Designing a nanobody against acyl carrier protein

The target was acyl carrier protein: MEENIEARVKKVVAEQLSINEADIKNESAFIEDLGADSLDTVELVMALEDAFGIEIPDSEQEKLRTVQQAIDYIKEHQKA

The starting nanobody, numbered sequentially along its chain, was: QVQLQESGGGLVMTGGSLRLSCAVSGRTDGLSIIAWFRQAPGKEREFVSGMSIKYDFTYSADSVKDRFTISRDKTKNTVYLQMNSLKPEDTAVYYCAATDRGSGGPIYHYEAYNYWGQGTQVTVSS

All structures and binding effects described here were computed, and none was tested by experiment.

Round 1. Tyr55Lys, in CDR2, was predicted to be harmful. The tyrosine had rested against the target's helical residues Val12, Glu15 and Ala51 and hydrogen-bonded to its Gln16. The variant could not be placed reliably, perhaps because a flexible, charged chain was a poor replacement for the broad ring. The starting design remained the incumbent, the best design so far.

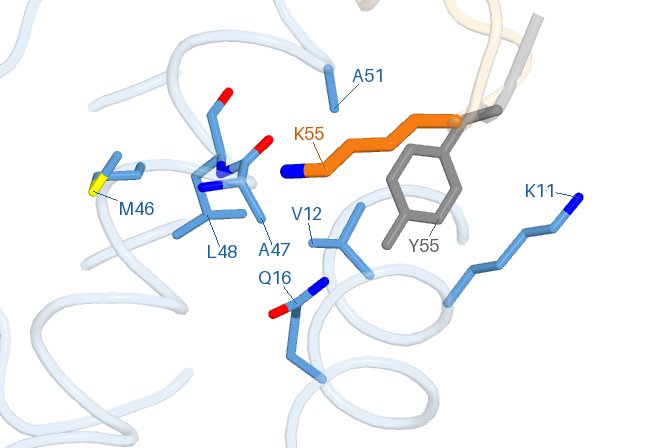
Tyr55Lys overlaid on the earlier pose, with the old side chain gray, the new one orange, and target residues including Val12, Gln16 and Ala51 blue. Throughout, dashed lines are the polar contacts of just the one model drawn; the text follows the consensus of the predictions, so the two can differ.

Round 2. With Phe57Ala + Tyr59His + Tyr108Asn, computed binding went down. In CDR2, Phe57 had contacted target Arg8, Lys11, Val12, Ala51 and Phe52, and Tyr59 had also met that phenylalanine. In CDR3, Tyr108 had leaned on target Lys79. No dependable pose emerged, plausibly because so much aromatic surface was removed at once.

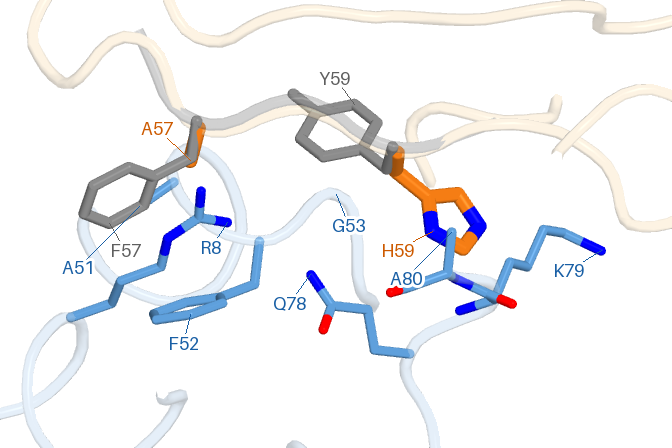
Phe57Ala and Tyr59His overlaid on the earlier pose, near target Arg8, Ala51 and Phe52.

Round 3. Lys54Arg + Tyr55Phe + Phe57Leu, all in CDR2, was expected to hurt. Lys54 had only grazed target Glu15 and Gln16, whereas both rings were well engaged. The variant's placement was uncertain, but these conservative substitutions removed Tyr55's hydrogen-bonding hydroxyl and Phe57's flat face, and either loss could have mattered.

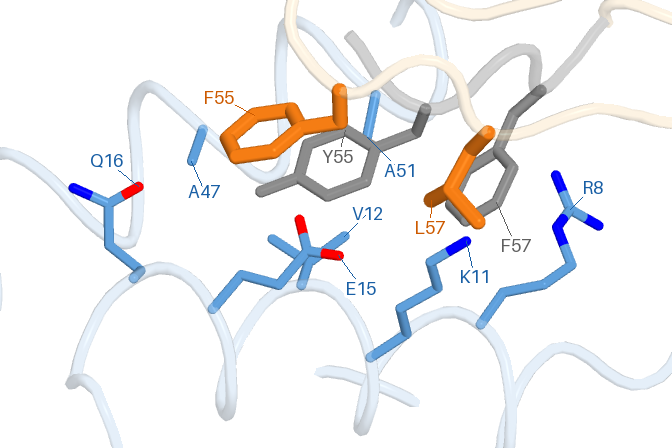
Tyr55Phe and Phe57Leu beside target Arg8, Val12, Gln16 and Ala51.

Round 4. The predicted effect of Ser32Tyr + Thr58His + Arg101Ser was negative. Target Asp50 had received a hydrogen bond from Ser32 in CDR1 and a salt bridge from Arg101 in CDR3, while Thr58 scarcely reached target Arg8. Crowding by the new tyrosine or loss of the arginine may have disturbed the fit, although there was no trustworthy pose to confirm this.

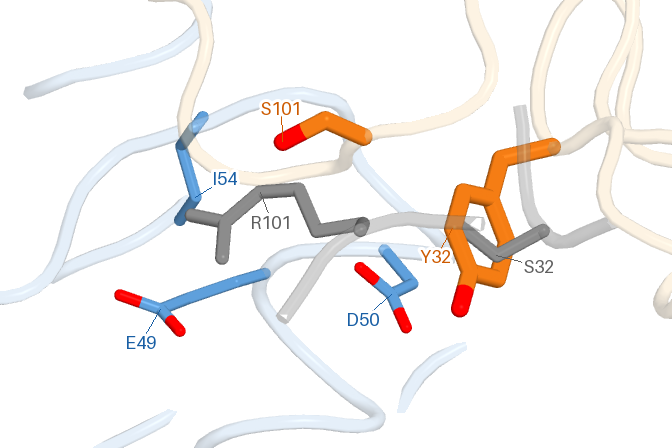
Ser32Tyr and Arg101Ser with target Glu49, Asp50 and Ile54.

Round 5. Ile107Leu, in CDR3, was predicted to be helpful. Isoleucine had lain against Gly53 in a target loop. Leucine kept that contact, added a backbone-to-backbone hydrogen bond with the glycine and reached target Gln78. Moving the side-chain branch away from the backbone probably let the two loops fit more closely. This variant became the incumbent.

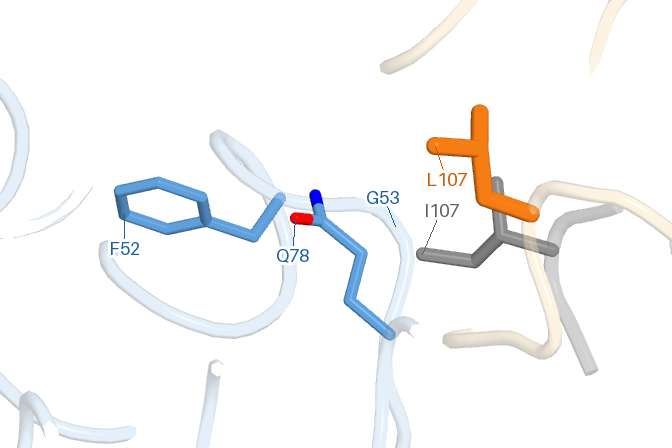
Ile107Leu with target Phe52, Gly53 and Gln78, the old binder overlaid on the new pose.

Round 6. Pro106Leu sharply reduced predicted binding. This CDR3 proline had made only glancing contact with target Gly53, so lost contacts did little to explain the result. The variant had no reliable pose, and its new contacts could not be judged.

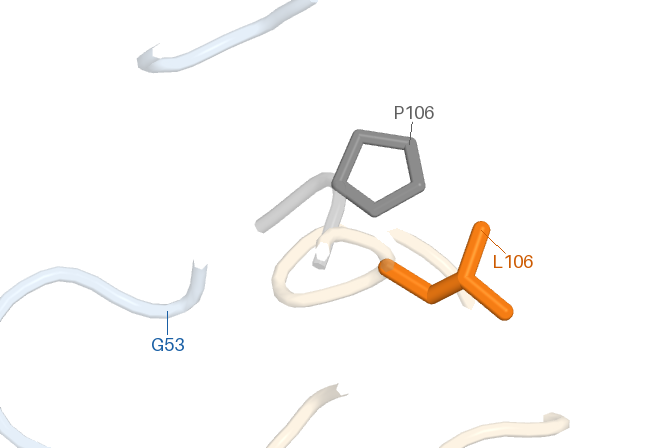
Pro106Leu beside target Gly53.

Round 7. Tyr108Arg was expected to hurt greatly. In the incumbent, this tyrosine lay along the target's terminal Gln78, Lys79 and Ala80. The arginine variant could not be positioned with confidence. It gave up the ring and would have brought positive charge near the target lysine, both plausible penalties.

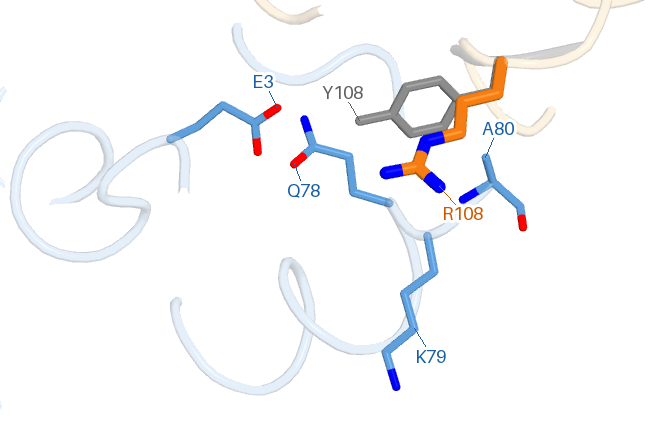
Tyr108Arg overlaid on the earlier pose, near target Gln78, Lys79 and Ala80.

Round 8. With Ser32Ala + Pro106Leu + Asn114Lys, computed binding went up substantially. Ala32 touched target Asp50 as the serine had, and Leu106 replaced proline's marginal contact with packing against target Ile54. Position 114 in CDR3 had no lasting contact before or after, and Arg101 lost its salt bridge to target Asp50. Because Pro106Leu alone had been strongly unfavorable, its effect apparently depended on its companions, and no single substitution could take the credit. All three were carried forward.

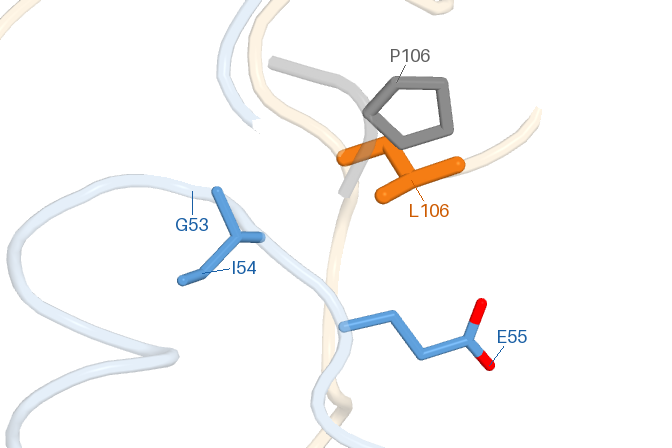
Pro106Leu with target Gly53, Ile54 and Glu55.

Round 9. Asp100Leu left predicted binding essentially unchanged. Aspartate and leucine alike only brushed target Asp50, suggesting that this CDR3 position was too peripheral for its charge to matter much. The substitution was not kept.

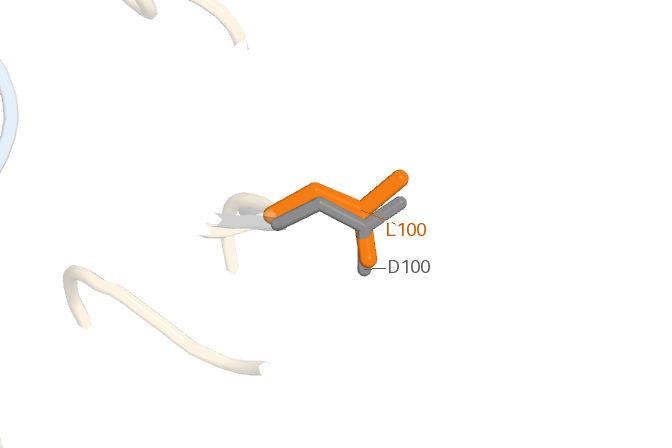
Asp100Leu, with no target residue close enough to be drawn.

Round 10. Tyr59Phe was predicted to be very harmful. The incumbent's tyrosine sat against target Phe52 and Gln78 and hydrogen-bonded to the backbone of target Ala51. The variant gave no dependable pose. Since phenylalanine lacks only the hydroxyl, the result pointed to that hydrogen bond as an important anchor.

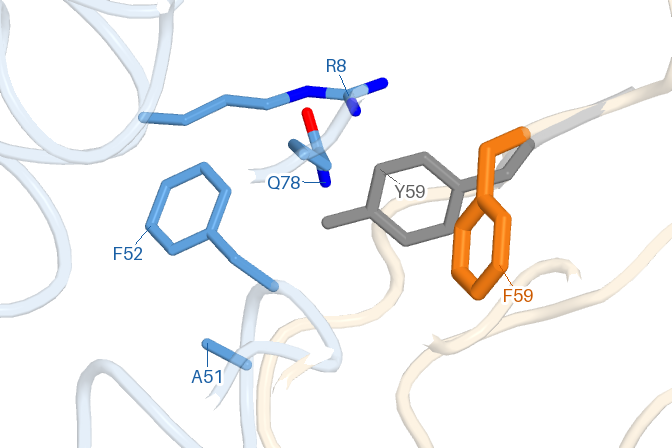
Tyr59Phe overlaid on the earlier pose, near target Ala51, Phe52 and Gln78.

Round 11. Ile33Val + Tyr59Trp + Arg101Thr had a strongly negative predicted effect. Trp59 still met target Phe52 and Gln78, but hydrogen-bonded to that glutamine instead of the Ala51 backbone. In CDR1, the shorter Val33 only skimmed target Gly53, where isoleucine had packed. Thr101 kept contact with target Asp50, while Leu106 lost its contact with target Ile54. The new hydrogen bond apparently could not offset these losses.

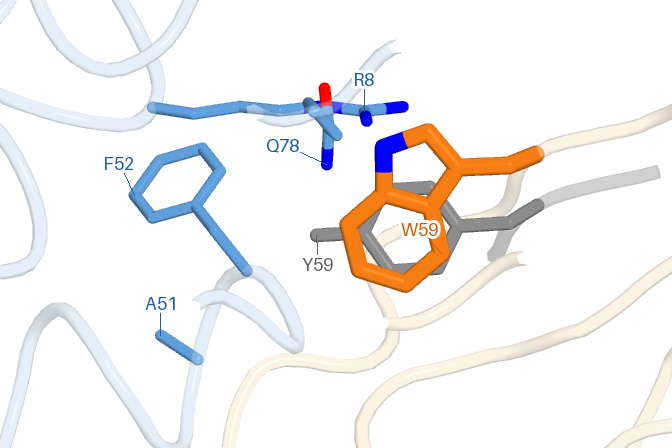
Tyr59Trp beside target Ala51, Phe52 and Gln78.

Round 12. Computed binding went down with Tyr59Phe + Gly102Ser + Ser103Asp. Phe59 preserved the ring contacts but not the bond to target Ala51. In CDR3, Gly102's backbone hydrogen bond and Ser103's faint contact, both with target Asp50, disappeared, possibly because the loop shifted or the two aspartates repelled each other. Arg101 regained its salt bridge to that target residue, but Leu106 parted from target Ile54.

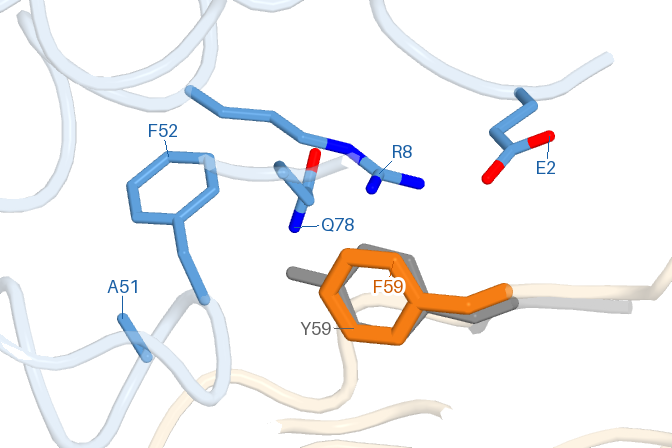
Tyr59Phe with target Arg8, Ala51, Phe52 and Gln78.

Round 13. Ala112Ser improved predicted binding. Neither residue at this CDR3 position made persistent contact with the target, and a backbone hydrogen bond between binder Gly105 and target Ile54 was lost. The contacts therefore did not explain the gain. Ser112 joined the incumbent.

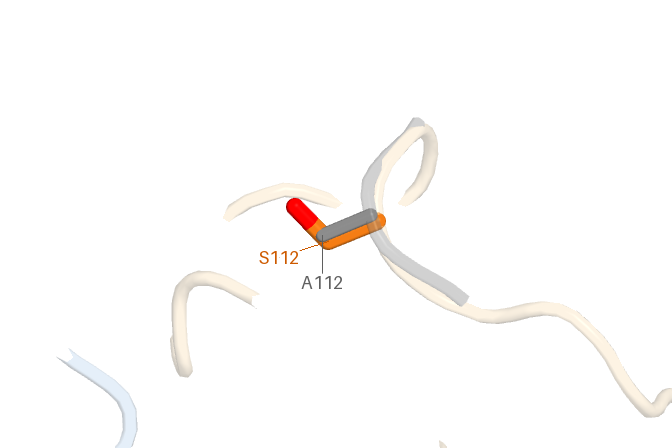
Ala112Ser, with no target residue near enough to show.

Round 14. Lys54His + Phe57Val + Thr58Asp was predicted to be severely harmful. In the incumbent, Lys54 formed a salt bridge with target Glu15, the Thr58 backbone hydrogen-bonded to target Arg8, and Phe57 retained its broad contacts. The variant's pose was unresolved. Mostly neutral histidine would be a poor partner for glutamate, and valine probably covered too little of the helical surface.

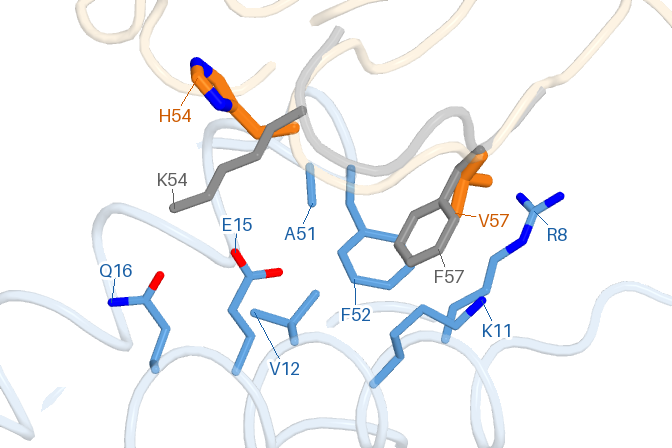
Phe57Val and Lys54His overlaid on the earlier pose, near target Arg8, Val12, Glu15 and Phe52.

Round 15. His109Tyr was predicted to be harmless but offered no clear gain. Neither side chain at this CDR3 position engaged the target consistently. Elsewhere, Lys54 lost its salt bridge to target Glu15 and Leu106 its contact with target Glu55, suggesting that neither interaction was essential. The incumbent kept His109.

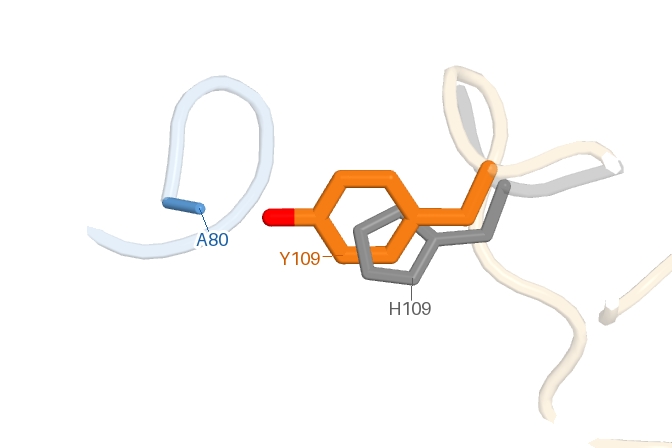
His109Tyr with target Ala80.

Round 16. Predicted binding was reduced by Ser52Arg + Tyr59Gln + Tyr108Ala, and the nanobody adopted a different pose. Ser52 in CDR2 had fitted against target Ala51, whereas arginine reached target Met46 and Ala47 and formed a salt bridge with Asp50. Gln59 had no stable contact, and Ala108 left the target's tail, merely grazing its Glu15. The new ion pair seemingly could not replace both tyrosines.

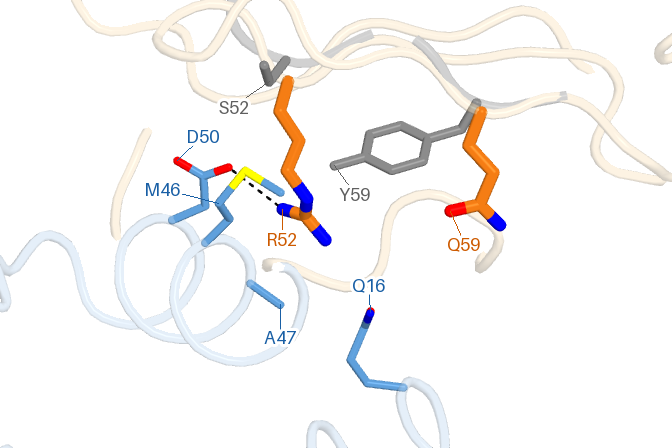
Ser52Arg and Tyr59Gln with target Met46, Ala47 and Asp50, the old binder overlaid on the new pose.

Round 17. The predicted effect of Asp29Ser was neutral. This CDR1 position had no sustained target contact with either residue. Leu106 again lost its contact with target Glu55 at no evident cost, and the substitution was not adopted.

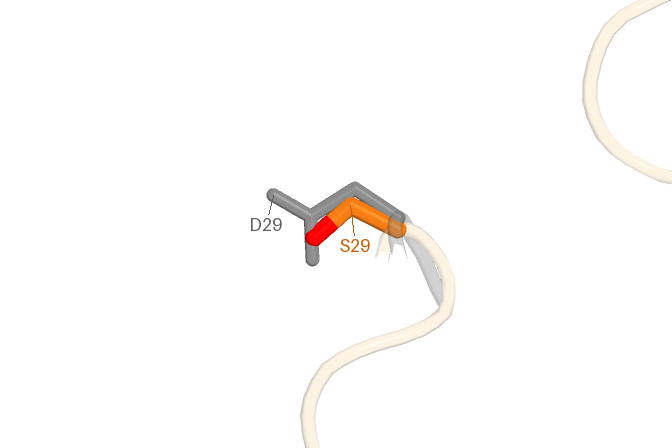
Asp29Ser, with no target residue within drawing range.

The best design carried Ser32Ala + Pro106Leu + Ile107Leu + Ala112Ser + Asn114Lys, and its predicted binding was greatly improved over the start, with a confidently modeled interface.

Its sequence was: QVQLQESGGGLVMTGGSLRLSCAVSGRTDGLAIIAWFRQAPGKEREFVSGMSIKYDFTYSADSVKDRFTISRDKTKNTVYLQMNSLKPEDTAVYYCAATDRGSGGLLYHYESYKYWGQGTQVTVSS

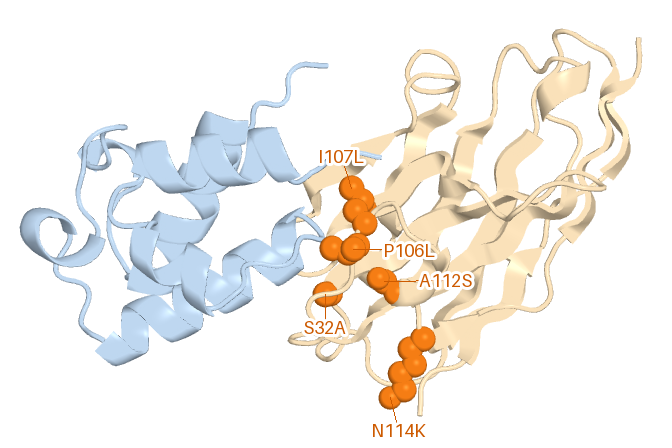
The whole final complex, with the target pale blue, the binder pale orange, and side chains that differ from the start as orange spheres.

Against this target, the predictions favored an aromatic CDR2 laid across the helices. Tyr55 offered a ring and a hydrogen bond to target Gln16, Phe57 covered the patch around target Val12, Ala51 and Phe52, and Tyr59 bonded to the target's Ala51 backbone. Single substitutions supported both tyrosines, whereas Phe57 was changed only in combinations. Around them, the best model had small side chains at binder positions 32 and 52, with Arg101 and the Gly102 backbone meeting target Asp50.

In CDR3, the predictions favored Leu107 against target Gly53 and Gln78, and Tyr108 along the target's tail. Leu106, packed against target Ile54, was favored when introduced with Ala32 and Lys114 but not alone, and Ser112 was preferred despite having no steady contact. The changes to avoid were those that removed the interface rings or the Tyr59 hydroxyl. Salt bridges were a poor guide, since predicted binding could rise as one was lost and fall as one was gained.